# Side-chain swaps in a nanobody against a DUF5329 family protein

Target, a DUF5329 family protein from Spartinivicinus: MFNLVNKLLLMTTLFSLTIPTFSNSQADIANNESRAWGSEQQEEVAHLLEFVRNSACTMMRNGASHNSLEAAQHILNKYDYFKEDIQTTERFIQLAASRSTLTGKDYQVQCNNQPSVTSRDWLMTELQNFRSNQYQY

Starting nanobody: DVQLQASGGGSVQAGGSLRLSCVASQNISSFFTMGWYRQVPGSQRERVALINILGTSYAGSVEGRFTISRDNAKNSIYLQMNNLKPEDSAVYYCRARHGGIYWGQGTQVTVSS

The predicted pose of the binder on its target:
Amino acid sequence: MFNLVNKLLLMTTLFSLTIPTFSNSQADIANNESRAWGSEQQEEVAHLLEFVRNSACTMMRNGASHNSLEAAQHILNKYDYFKEDIQTTERFIQLAASRSTLTGKDYQVQCNNQPSVTSRDWLMTELQNFRSNQYQY
Amino acid sequence: DVQLQASGGGSVQAGGSLRLSCVASQNISSFFTMGWYRQVPGSQRERVALINILGTSYAGSVEGRFTISRDNAKNSIYLQMNNLKPEDSAVYYCRARHGGIYWGQGTQVTVSS
């Protein structure tokens, strides 16, 4: 009786070993992900940096105000710091442009007399606008 | 408003090299995306290479053979094209992006067998 139960546990273990065969093409997925950071993401990120720089809006980081030139340079500095972890434009926004690395506080953006918005939401909206217009290329 | 002047096109045998130049009418900051596109009759313009503050990128068909570069002192970008193939024959256009999209006039590249 114990030997039959052990044989059944071995068959269950073999069933568990077959689960990795459902993981198709992990190397292919990794290759596709590395190729995904290409010209499209390069142009999207450069557009967002130019958009910030030209916005004439104020970025508030940890209670201090920064003009649009300072904001764009700060985001670029964070891009350089995180670039090995940035494979998509959304990851760029998340890691370089959304919140303080030190305090975890979200960056706020104030344009004219409008209510402030998070930098994350502001840039995600602009990314959607950019993608809507990319077929003019 | 940015005006772009492309030059350096010509005819070459397969395996040869050409260098394209594009001069901008005003100072181009490193935040601008500059690039080369190409078009064969009956097709859309396709991206060949881009350069901006984040670096360079290439179409897969030209990677390893073509090199884009920028000289900010001359307001210029360049495309060094090596090991040219007949499939590279096209009109090549310089493009600048800085809030809007600006195109230079094309320069013809012809690669014969």

The site was mostly helical, with acidic target residues such as E43 and E50 alongside the nonpolar V45, A46, L49 and L76 and the aromatic Y79 and F130. Numbering is sequential along each chain, without an antibody scheme.

All structures and outcomes here were computed, and none was confirmed by experiment. Each variant was built on and compared with the reference, the best design up to that point. Swaps always name binder residues.

## R97M/H98Y

In CDR3, R97 formed a salt bridge with target E43 and lay against F130, while H98 grazed E50. The pair probably left the binder holding the target far less tightly, and it was dropped. No reliable pose emerged. Methionine cannot pair with a carboxylate, a plausible cost, though the tyrosine may have contributed.

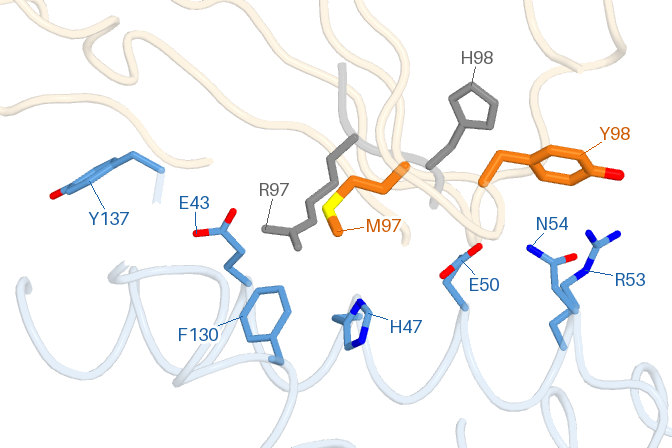
R97M/H98Y near target E43, E50 and F130, with old side chains gray, new ones orange and target residues blue. Throughout, dashed lines are the polar contacts of just the one model drawn; the text counts only contacts that most of the models share.

## F31I/F32Y/R95W/R97I

In CDR1, F31 rested on target L49 and R53, and F32 brushed E50. R95 and R97 both paired with target E43. For predicted binding, this variant was a long step backward. It had no dependable pose, perhaps because neutral residues had replaced both of E43's charged partners.

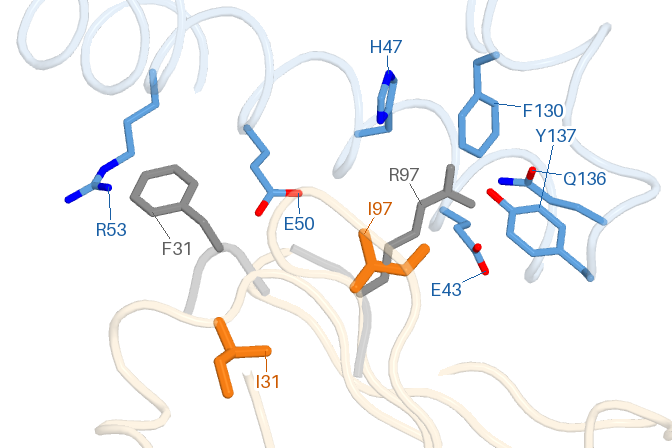
R97I and F31I, laid onto the reference pose, near target E43, R53 and F130.

## N52W/T56N/S57T/R95G

In CDR2, N52 and S57 hydrogen-bonded to target Q42, which T56 only skimmed. N52 also touched A46, and R95 paired with E43. The variant was predicted to bind much more loosely, and its placement was uncertain. Tryptophan may have crowded the helix, and glycine removed a salt-bridging side chain.

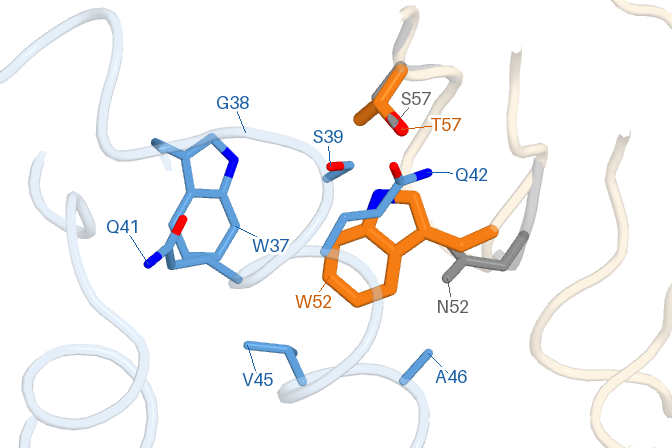
N52W and S57T, laid onto the reference pose, near target Q42, V45 and A46.

## L54S/I101S

L54 in CDR2 nestled against target Q42, V45 and Y79, while I101 in CDR3 just reached Y137. With these serines, engagement was expected to be severely impaired. No convincing pose formed. A small polar residue at 54 would cover that largely nonpolar patch poorly, although I101S could also have mattered.

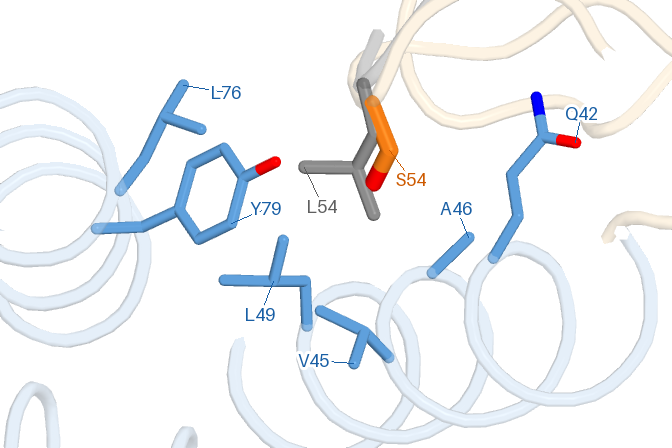
L54S, laid onto the reference pose, near target Q42, V45 and Y79.

## L50T/N52W/L54T/G55S

L50 lay against target E43, N52 against Q42 and A46, and L54 against Q42, V45 and Y79. The backbone of G55 hydrogen-bonded to Q42. This CDR2 variant came out as probably far looser than the reference. Its pose was unresolved. Trading leucines for threonines reduced the nonpolar surface, one of several possible causes.

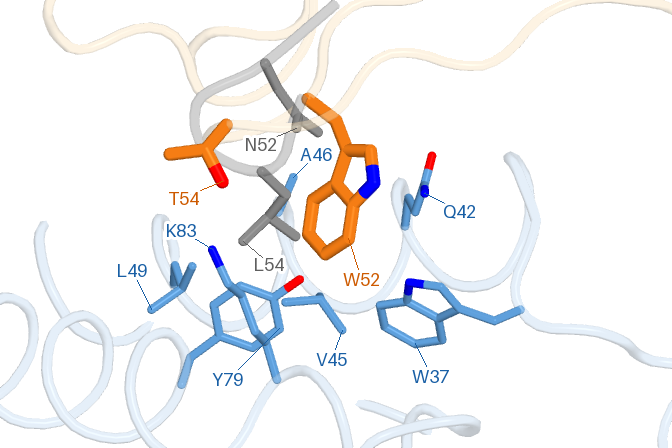
N52W and L54T near target Q42, A46 and Y79.

## L54Y/G99Y

L54 occupied the target's V45/Y79 patch, whereas G99 in CDR3 had no lasting contact. The tyrosines probably weakened binding greatly, and no trustworthy pose resulted. Together with the serine and threonine variants, this suggested that position 54 suited a medium-sized aliphatic side chain, though it was never changed alone.

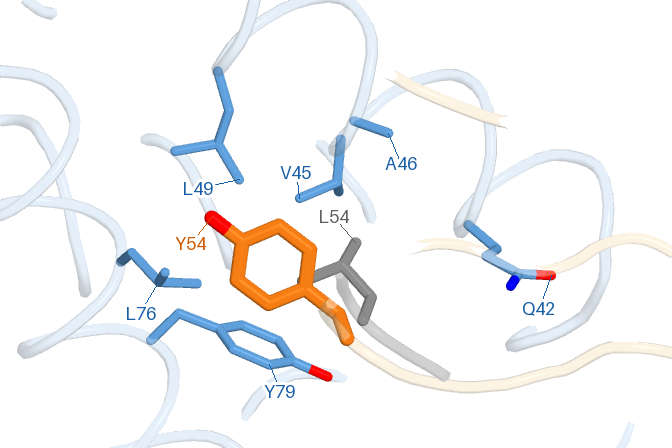
L54Y, laid onto the reference pose, near target V45, L76 and Y79.

## T56P/H98D

T56 and H98 made only glancing contact, with target Q42 and E50 respectively. In modelled binding, the pair was a major setback, with no settled pose. Such light contacts did not explain the result. Proline may have strained CDR2, or aspartate may have been repelled by the acidic surface.

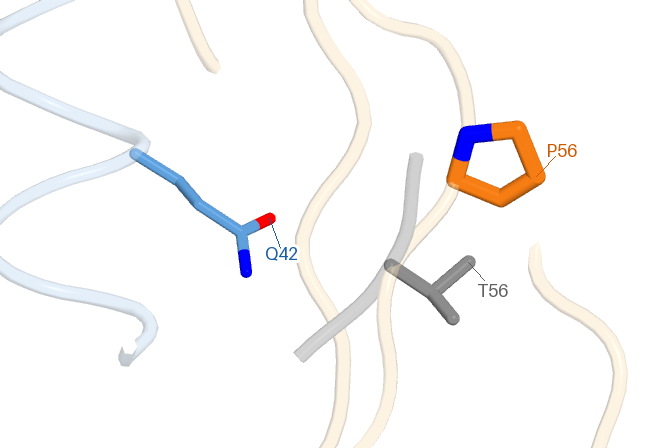
T56P beside target Q42.

## S29L/H98N

S29 in CDR1 had no persistent target contact, and H98 grazed target E50. This variant was predicted to bind far more tightly, and it became the reference.

L29 still made no regular contact and N98 only brushed target H47, but the pose shifted. Binder F32 settled onto H47 and E50, and I53 onto A46. Binder F31 left L49 and R53, and N52 lost its hydrogen bond to the Q42 backbone. The gain was therefore probably indirect, perhaps through loop shape, and could not be assigned to either swap.

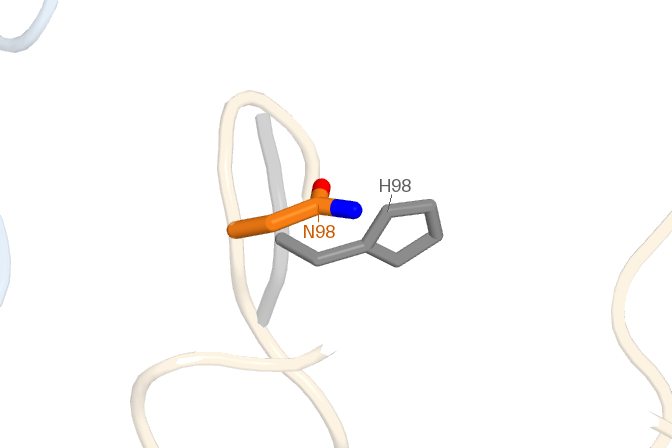
H98N, with the old binder laid onto the new pose and no target residue close enough to draw.

## F32S/M34L/G99R/G100R

F32 now sat against target H47 and E50, and M34 had no stable contact. G99 skimmed target N133 and Y137, and G100 skimmed Y137. With these swaps, engagement was expected to be enhanced. The variant became the reference, carrying S29L/H98N along.

R99 formed a salt bridge with target E126 and lay along N129, F130 and N133. S32 kept the H47 and E50 contacts, L34 stayed out of the interface, and R100 hardly reached Y137. Binder R47 lost its hydrogen bond to S39, and L54 lost contact with A46. The long, charged R99 offered the most visible explanation, although no variant isolated it.

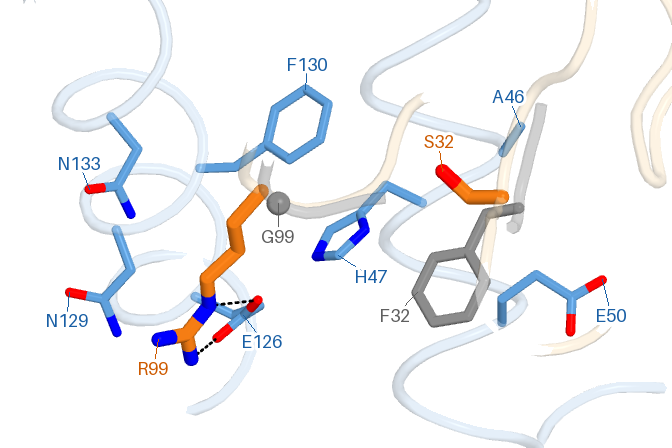
G99R and F32S near target H47, E50, E126 and F130.

## N52Y/R95H/N98I/R99L

N52 touched target A46, and N98 brushed H47 and F130. R95 and R99 paired with target E43 and E126 respectively. The variant registered as probably much looser than the reference and could not be placed reliably. Leucine is uncharged and histidine mostly so, which likely left both salt bridges without a replacement.

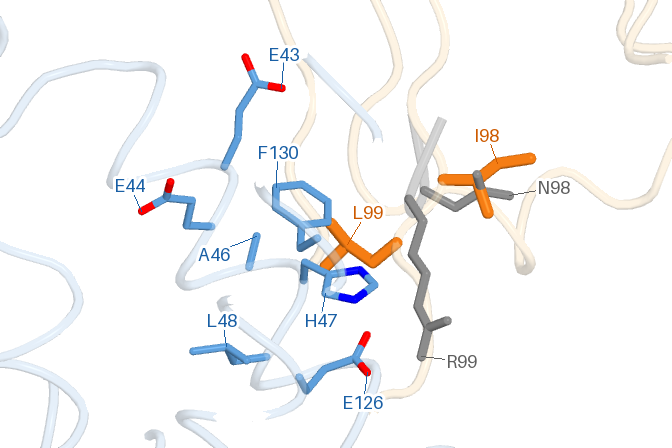
R99L and N98I, laid onto the reference pose, near target H47, E126 and F130.

## L50V/I53L/R95F/R97D

L50 and R95 met target E43, and I53 rested on A46 and L49. R97 by now bridged to E40 and E43, touched F130 and hydrogen-bonded to Q134. These swaps probably loosened binding drastically, and no credible pose remained. Aspartate in place of R97 would face like charges, a likelier cause than the conservative aliphatic swaps.

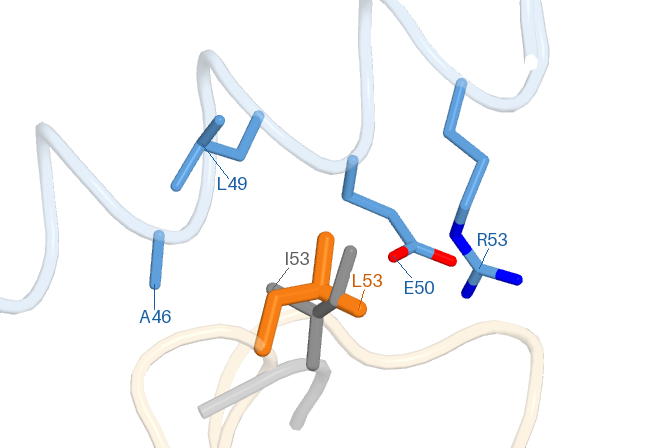
I53L near target A46, L49 and E50.

## S32R/N52V

S32 lay against target H47 and E50, and N52 against A46. For computed binding, the pair was a large step down, and the pose was indeterminate. Arginine might have been expected to suit E50, but it may not have fitted in this pose. Valine also removed the polar amide at 52.

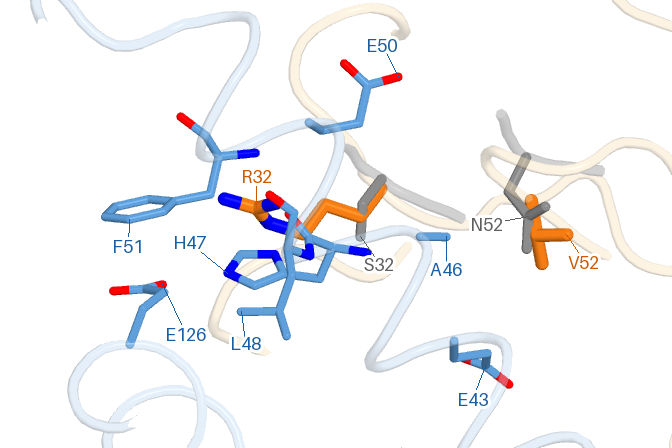
S32R/N52V, laid onto the reference pose, near target A46, H47 and E50.

## I53Q/R95K/N98D/R99K

I53 covered target A46 and L49, R95 paired with E43, and N98 grazed H47 and F130. R99 paired with E126 and lay along N129, F130 and N133. The variant was predicted to bind much more weakly.

K95 kept the E43 salt bridge and D98 brushed F130, but K99 touched H47 in place of the E126 patch. Q53 turned to hydrogen-bond with E50. Binder Y37 gained a hydrogen bond to E43, S32 reached A46, and L50 reached S39. These additions apparently did not offset the contacts lost at 53 and 99.

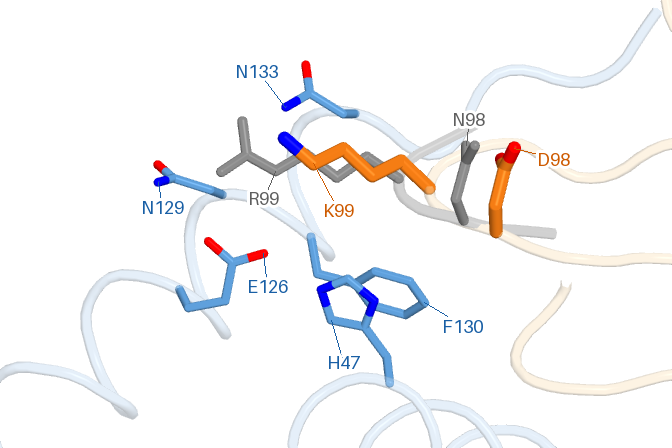
R99K and N98D near target H47, E126 and F130.

## S32K/R95K

S32 touched target H47 and E50, and R95 paired with E43. With lysine at both positions, engagement was expected to be badly impaired.

Both lysines kept those partners, but the pose moved, with binder I53 gaining E50 and L54 losing Q42. These small changes did not account for so large a drop. Lysine may have lacked the geometry of arginine's flat, hydrogen-bonding head at 95, or fitted poorly at 32.

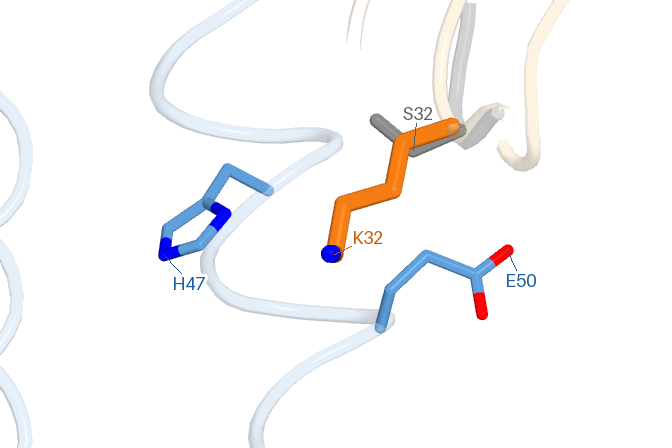
S32K near target H47 and E50, with the old binder laid onto the new pose.

## I53N/L54T/N98D/R100Y

I53 lay on target A46 and L49, and L54 on Q42, V45 and Y79. N98 brushed H47 and F130, and R100 brushed Y137. This variant was probably far looser than the reference, and it had no well-defined pose. Polar residues at 53 and 54 likely weakened the hydrophobic contact, and D98 added negative charge near an acidic face.

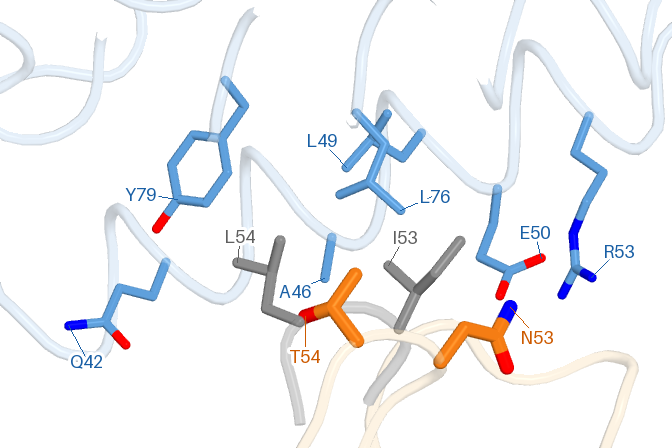
L54T and I53N, laid onto the reference pose, near target A46, L49 and Y79.

## Final design

The best design carried S29L/F32S/M34L/H98N/G99R/G100R. It had a confidently modelled interface and was predicted to bind far better than the start.

Final nanobody: DVQLQASGGGSVQAGGSLRLSCVASQNILSFSTLGWYRQVPGSQRERVALINILGTSYAGSVEGRFTISRDNAKNSIYLQMNNLKPEDSAVYYCRARNRRIYWGQGTQVTVSS

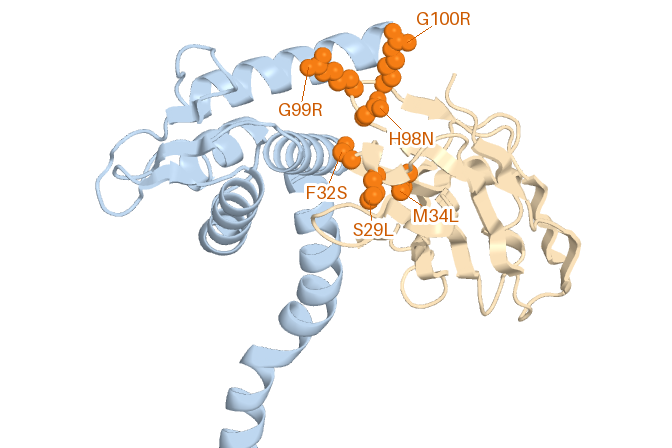
The final complex, with the target pale blue, the binder pale orange and side chains changed from the start as orange spheres.

## What the target wants

The predictions favored arginines in CDR3: R95 at target E43, R97 at E40, E43, F130 and Q134, and R99 at E126 and the adjoining helix surface. In CDR2 they favored aliphatic side chains, with I53 on target A46 and L49, and L54 on Q42, V45 and Y79. Binder L50 and T33 against E43, N52 against A46, and S32 against H47 and E50 completed the interface.

The predictions disfavored variants that replaced those arginines, even with lysine at 95 or 99. They also disfavored polar residues at 53 or 54, tyrosine at 54, aromatics or valine at 52, long basic side chains at 32, and aspartate at 97 or 98. Every variant combined swaps, so these preferences remain inferences for any single position.